Sequence variants of an antibody Fv against a polyketide cyclase/dehydrase

The target is a polyketide cyclase/dehydrase from Actinomycetota: MATLRSELAIAKPADVVWSVVVDDPIESWFPLIASSAVEGTSRTIVLQDGTKVEERIVTRDSTLRRFQYQIVGGDLPVESHLGTVDVIETSPTSSLVVYSTEIAPDAIGDVMGPAIAESLSGIRDRLE

The starting Fv, numbered sequentially along each chain, is: VH: QITLKESGPTLVKPTQTLTLTCTVSGFSLIFYSMHWIRQPPGKALEWLGVILIGGSQHYNAAFMSRLTITKDNSKNQVVLTMNNMDPVDTATYYCARTEPFRLPFDYWGQGTLVTVSS VL: DIQMTQSPSSLSASVGDRVTITCKASQDIGFFLAWYQQKPGKAPKLLIYDASKRATGVPDRFSGSGYGTDFTFTISSLQPEDIATYFCQQARAYPLTFGQGTKLEIK

The predicted pose of the binder on its target:
Amino acid sequence: MATLRSELAIAKPADVVWSVVVDDPIESWFPLIASSAVEGTSRTIVLQDGTKVEERIVTRDSTLRRFQYQIVGGDLPVESHLGTVDVIETSPTSSLVVYSTEIAPDAIGDVMGPAIAESLSGIRDRLE
Amino acid sequence: QITLKESGPTLVKPTQTLTLTCTVSGFSLIFYSMHWIRQPPGKALEWLGVILIGGSQHYNAAFMSRLTITKDNSKNQVVLTMNNMDPVDTATYYCARTEPFRLPFDYWGQGTLVTVSS
Amino acid sequence: DIQMTQSPSSLSASVGDRVTITCKASQDIGFFLAWYQQKPGKAPKLLIYDASKRATGVPDRFSGSGYGTDFTFTISSLQPEDIATYFCQQARAYPLTFGQGTKLEIK
């Protein structure tokens, strides 16, 4: 089990950043994602190389500004996974986004870490 | 240390089937996608196809009727099969790796020249 | 299919010169563009990915820029060991496609 975390300060209000995370299609800010489809708590992801990932949204809490999801199927060799995106207000005009992942086996974590960091830059670039 | 090595026949007669094996070391095929690319003498590289980490394939439509890419994760091998070879298929054939999710090729094999002649 | 058109097809330059190679995509590929170096008798080596990011171990004299359809690869100060053919590759969609290459010679 690997534990991964990346964080990025964004000079935007927390609610603005939060709306990108939860309201926008994930491919609009996550560069490695080619397309997505959401039905209820299920999300289907197609990556840039055609790899398919099936996800379940497990937390969408607008009070905490916390979004959590699990990989539950598809083409990735994942045994267990929990992804967490927190949007933390640091001032009325600034936020800290924290993207954490618990994932097994450890080897897939080496690939996921850089992707997570790039997705945070993707959120910032979409807003600035 | 990451290595990829293509092996198989270097001379094939027209209409025969080419089988090339890419043997890898230093990484697991479970976590990386494997591609075949060829380069005819003096010409641009041509992408043939890929086998993704989950085992599904994508082929270049120009070749897909005669291409098959398979892999054996436990043997660290990726196999290209190309039917009905023609002299225009003379090229250096490469296997190459991408990280999952990405399409640039970070490691290539040395390549093997396959000549198709009668 | 996305076609990649590269120019010039060949180029001669002196050691220390700034070298520029361009690549044009037939449709918008965002920043999903890679550059490779291929020395005679050898396989291609990745230099630049995502239009502007250097691969591990690549000297900083190599750089790339561009977005959409027009891309530029630059060697800021040409070295003798940079004699090679250089290719662009679009990394946006299957089938993956390459430029025809630019043969670089030292003179």

All structures and binding changes are computed from predicted interfaces, not measured.

Our model suggests that the first step, heavy-chain F31Y/P104I, enhances recognition of the target. In CDR-H1, F31 lies against target P77, P105, A107 and I108, and tyrosine keeps all of these except P105. Position 104, in CDR-H3, has no lasting contact as either proline or isoleucine, so the contacts do not explain the gain. This variant becomes the template, the best design so far, on which further swaps are made.

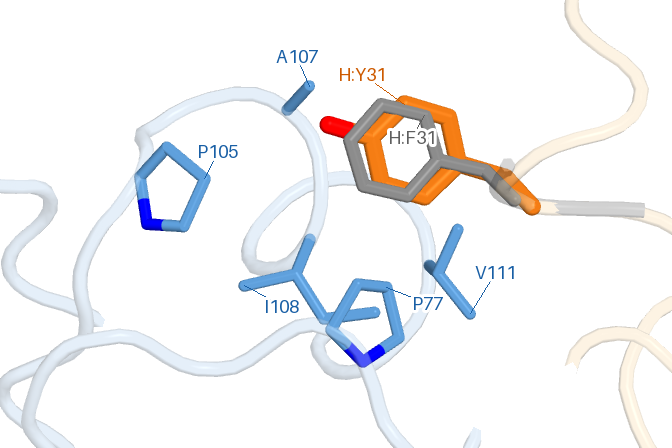
Heavy-chain F31Y, with the old side chain in gray, the new one in orange, and target P77, P105, A107, I108 and V111 in blue. Each close-up shows one of several predicted models, with close polar atoms joined by dashes; the description keeps to bonds found in a majority of the models.

For the heavy-chain R102I variant, the prediction is that it binds the target worse. The CDR-H3 arginine rests against target L32 and forms a salt bridge with E118, a helical residue. Isoleucine, shorter and uncharged, only grazes target L32 and D49. Light-chain D50 no longer sits near the like charge of target E118, but any relief appears too small to offset losing the arginine's contacts. The template keeps R102.

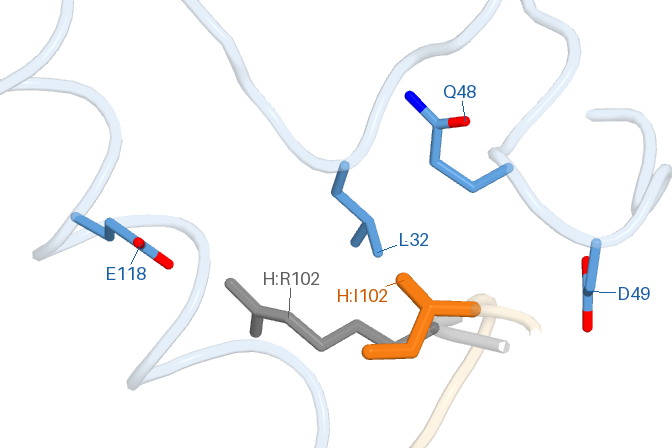
Heavy-chain R102I with target L32, Q48, D49 and E118.

With heavy-chain M34V and light-chain A93S, modelled binding outperforms that of the template. Neither position, in CDR-H1 and CDR-L3 respectively, holds a steady contact before or after. Elsewhere, heavy-chain Y31 reaches target V111, and heavy-chain F101 gains target T51 and a main-chain hydrogen bond with D49, while heavy-chain R102 leaves target L32. The benefit may come from indirect adjustment of the loops, though it cannot be assigned to either swap. Both are carried forward.

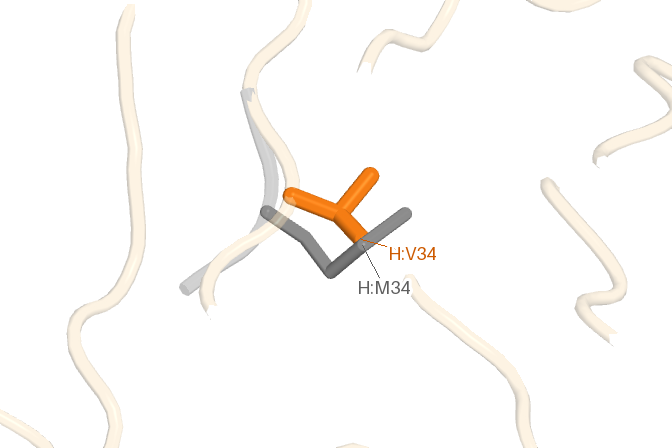
Heavy-chain M34V, with no target residue near enough to be drawn.

The heavy-chain F101I/R102I variant, built from this template, is predicted to be a far weaker binder. F101 sits among target L32, L47, T51, L76, V111 and M112, a largely hydrophobic group. I101 meets only L32, L47 and A115 and lacks the main-chain bond to D49, while I102 exchanges the E118 salt bridge for contact with L32. Heavy-chain Y31 and P100 also lose target V111. Because R102I alone costs less on the earlier template, the missing aromatic ring probably adds to the damage. Neither swap is kept.

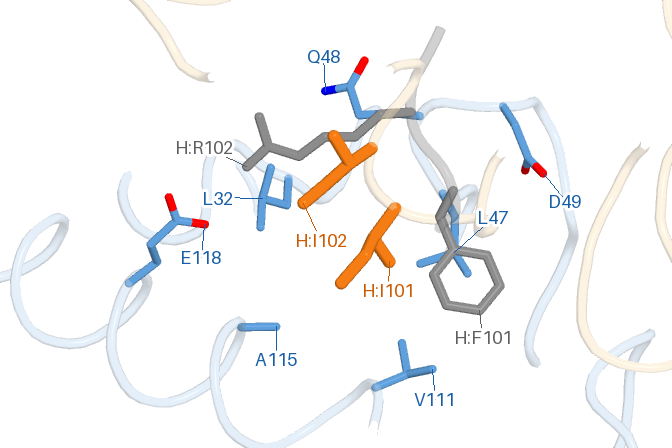
Heavy-chain F101I/R102I with target L32, L47, Q48, D49, V111, A115 and E118.

Once heavy-chain I30L and light-chain Y94N are made, the binder is expected to grip the target more loosely than the template does. I30 in CDR-H1 leans on target P77, which leucine only brushes. Y94 in CDR-L3 lies against target D49 and hydrogen-bonds to its backbone, whereas asparagine, presumably too short, makes no persistent contact. Either loss could account for the result, and the template is unchanged.

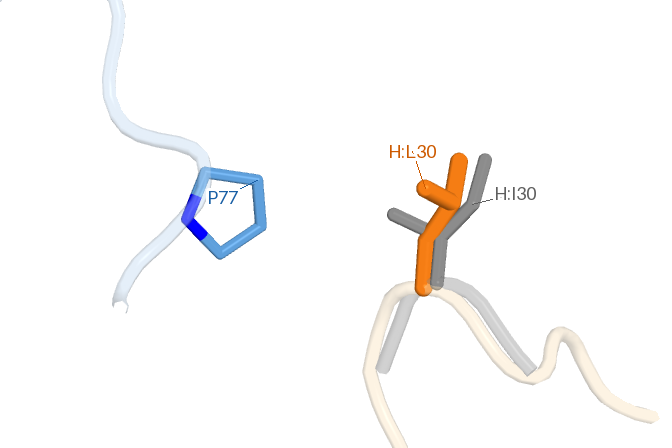
Heavy-chain I30L with target P77.

Our model suggests that the next step, light-chain F32I/Y94F, hinders recognition of the target. Position 32 in CDR-L1 contacts target Q48 with either side chain. F94 lacks the tyrosine hydroxyl, loses the hydrogen bond and is left with only marginal contact to target D49. Heavy-chain L52 also comes away from target D49 and G50, although heavy-chain F101 and R102 gain contacts with Q48. This step and the preceding one both point to a role for Y94, but neither isolates it. The pair is discarded.

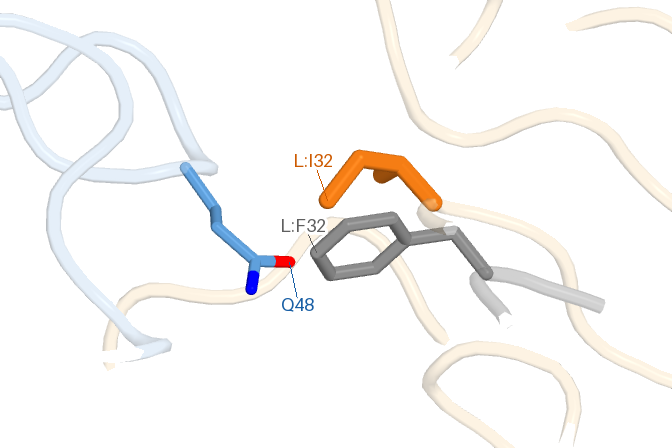
Light-chain F32I with target Q48.

For heavy-chain I53K/F101Y, the computed result is that the variant binds the target far worse. In the template, I53 of CDR-H2 skirts target D75, L76 and P77, and F101 occupies the hydrophobic patch. The variant cannot be placed on the target with confidence, so its contacts are unknown. Burying a hydroxyl among nonpolar residues could be costly, as could bringing a charge beside L76 and P77, but both explanations are conjecture. The template stands.

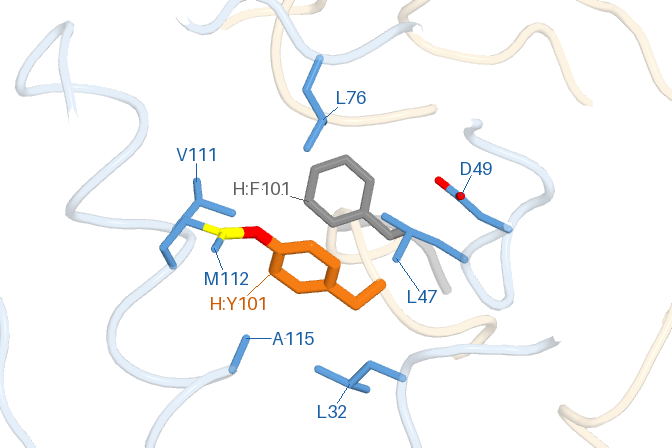
Heavy-chain F101Y with target L32, L47, D49, L76, V111, M112 and A115.

The heavy-chain G54S variant's predicted binding parallels that of the template. Glycine at this CDR-H2 position hardly reaches target D75, and serine makes fuller contact with it. A small polar side chain is compatible with an aspartate in a loop, but the added contact seems to bring no net benefit. The template retains glycine.

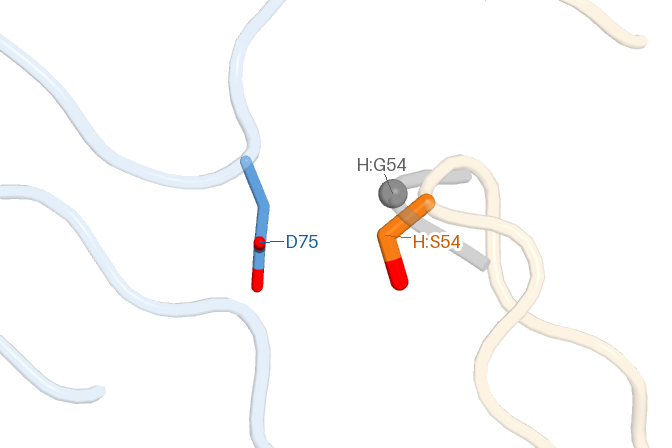
Heavy-chain G54S with target D75.

The heavy-chain G54S/I104P variant is built from the same template and is modelled as the weaker binder. S54 again meets target D75, and position 104 again has no stable contact. Since G54S alone is neutral, the return to proline is the likely cause, which suggests that P104I contributes to the gain in the first step. Proline restricts the backbone and may alter how CDR-H3 sits. The contacts themselves offer no explanation, as heavy-chain I53, F101 and R102 all gain packing. Neither swap is adopted.

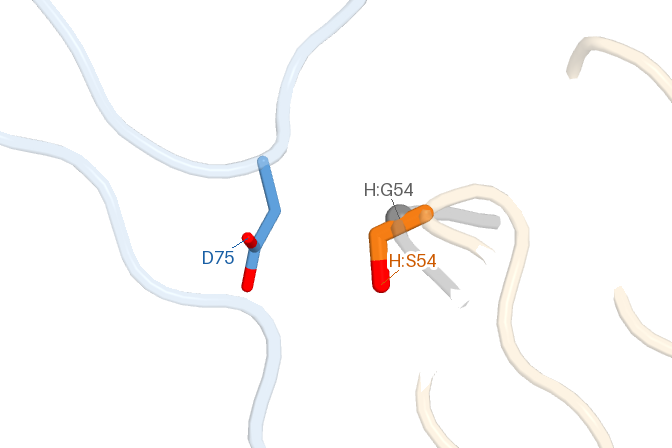
Heavy-chain G54S, shown beside target D75.

Once heavy-chain E99N is made, the binder is predicted to grip the target more tightly than the template does. The CDR-H3 glutamate has no consistent contact, and asparagine only skims target D49 and V111. Removing a negative charge near D49 may ease repulsion, and the surrounding contacts also rearrange. Heavy-chain Y32 picks up target V111, and heavy-chain I53 settles against target T51 and L76. Heavy-chain F101 gives up T51 and its main-chain bond to D49. Its neighbor P100 leaves V111 and, in the new pose, lies against target L47 and T51 with main-chain bonds to Q48 and D49. E99N joins the template.

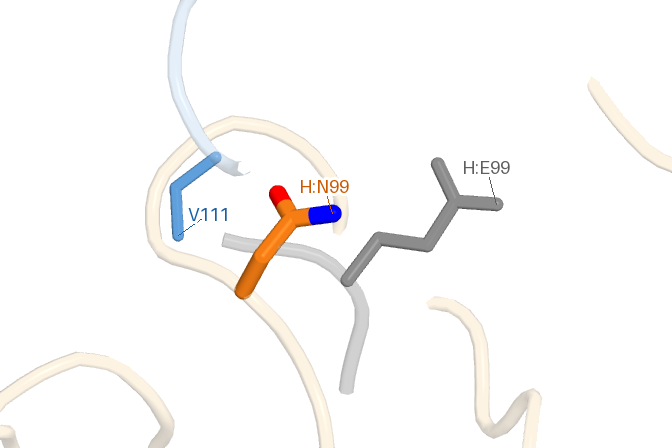
Heavy-chain E99N with target V111, the old binder superimposed on the new pose.

Our model suggests that heavy-chain P100N with light-chain R92H hinders recognition of the target. N100 loses the proline's packing and main-chain bonds along target L47 to T51, and makes only glancing contact with L32, V111 and P114. Heavy-chain F101 shifts from target M112 and A115 to D49 and L76. In CDR-L3, R92 scarcely meets target Q48, while H92 makes a backbone hydrogen bond to it. Displacement of CDR-H3 is the more plausible cause, although the swaps are not tested separately. Both are dropped.

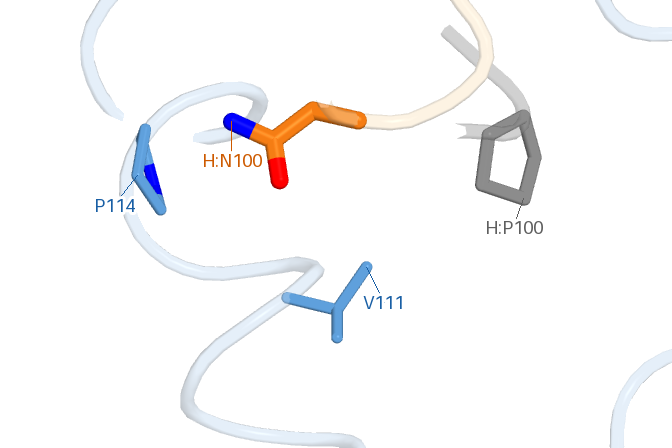
Heavy-chain P100N with target V111 and P114, the old binder superimposed on the new pose.

For heavy-chain Y31I/L52K, the prediction is that the variant binds the target about the same. I31 keeps the tyrosine's contacts with target I108 and V111 but not those with P77 and A107. In CDR-H2, L52 covers target D49 and G50, whereas lysine only grazes D49 and forms no salt bridge. Heavy-chain I30 moves from target P77 to A107, and heavy-chain N99 closes on V111, which may compensate for the losses. The template stays as it is.

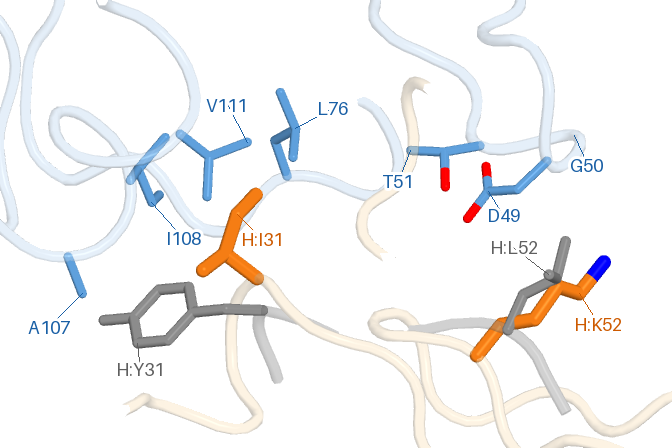
Heavy-chain Y31I/L52K with target D49, G50, T51, L76, A107, I108 and V111.

With heavy-chain L52H and light-chain R92M, computed binding underperforms that of the template. H52 replaces the leucine's packing against target D49 and G50 with a hydrogen bond to the D49 backbone. M92 makes a backbone hydrogen bond to target Q48, which the arginine only brushes. The new bonds may not repay the loss of nonpolar packing or of a positive charge facing an acidic target, but the step cannot separate these effects. The swaps are not retained.

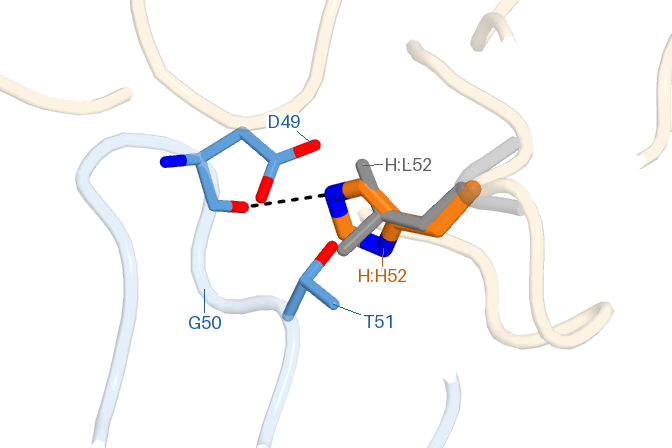
Heavy-chain L52H with target D49, G50 and T51.

The variant combining heavy-chain T98S and light-chain A91Q is built from the template and is predicted to be neither stronger nor weaker. These positions, in CDR-H3 and CDR-L3, have no sustained contact with the target in either form. Heavy-chain L103 gains contact with target Q48, to no evident advantage, and the template is kept.

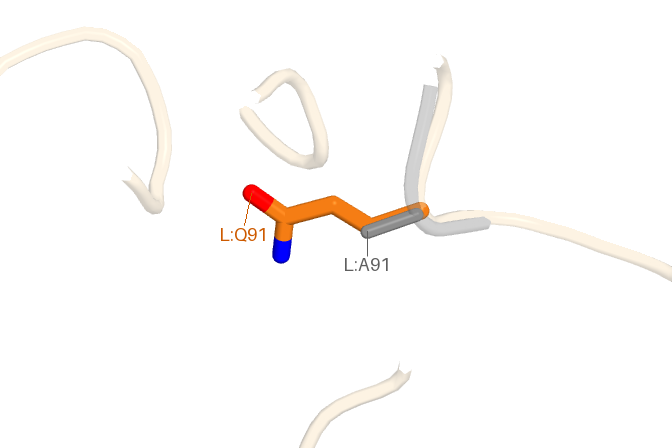
Light-chain A91Q, with no target residue near enough to be drawn.

The best design overall carries heavy-chain F31Y/M34V/E99N/P104I and light-chain A93S. Its predicted binding is far better than that of the starting Fv, and its interface is modelled with confidence. Its sequence is: VH: QITLKESGPTLVKPTQTLTLTCTVSGFSLIYYSVHWIRQPPGKALEWLGVILIGGSQHYNAAFMSRLTITKDNSKNQVVLTMNNMDPVDTATYYCARTNPFRLIFDYWGQGTLVTVSS VL: DIQMTQSPSSLSASVGDRVTITCKASQDIGFFLAWYQQKPGKAPKLLIYDASKRATGVPDRFSGSGYGTDFTFTISSLQPEDIATYFCQQARSYPLTFGQGTKLEIK

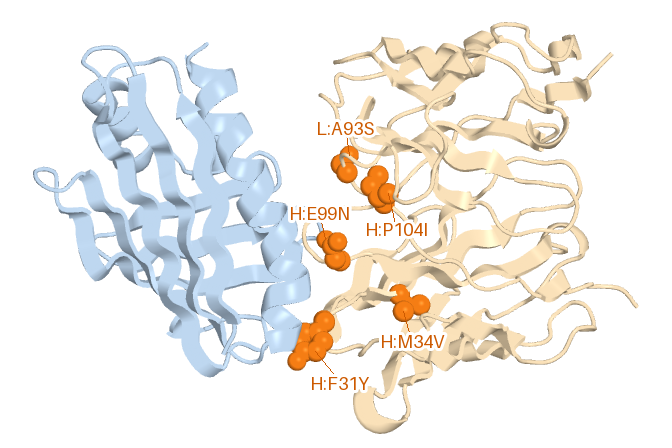
The whole final complex, with the target in pale blue, the binder in pale orange and the side chains that differ from the start as orange spheres.

The predictions favor a binder centered on heavy-chain CDR-H3. It has proline at 100 against the target's L47 to T51 segment, phenylalanine at 101 among target L32, L47, M112 and A115, and a long, positively charged side chain at 102 paired with target E118. Around this core, heavy-chain I30, Y31, Y32 and I53 supply nonpolar and aromatic surface for target L76, P77 and the helix at A107 to V111. The target's Q48 to G50 stretch is held by heavy-chain L52 and L103 and light-chain F32 and Y94, with the tyrosine also providing a hydrogen bond. The model also prefers neutral asparagine to glutamate at heavy-chain 99 and isoleucine to proline at 104, although neither makes much direct contact.

The predictions argue against removing the charge at heavy-chain 102. On the less certain evidence of paired swaps, they also disfavor a smaller or more polar residue at heavy-chain 101, loss of the proline at heavy-chain 100, and loss of the tyrosine at light-chain 94. Heavy-chain G54S, heavy-chain Y31I/L52K, and heavy-chain T98S with light-chain A91Q are tolerated but bring no predicted gain.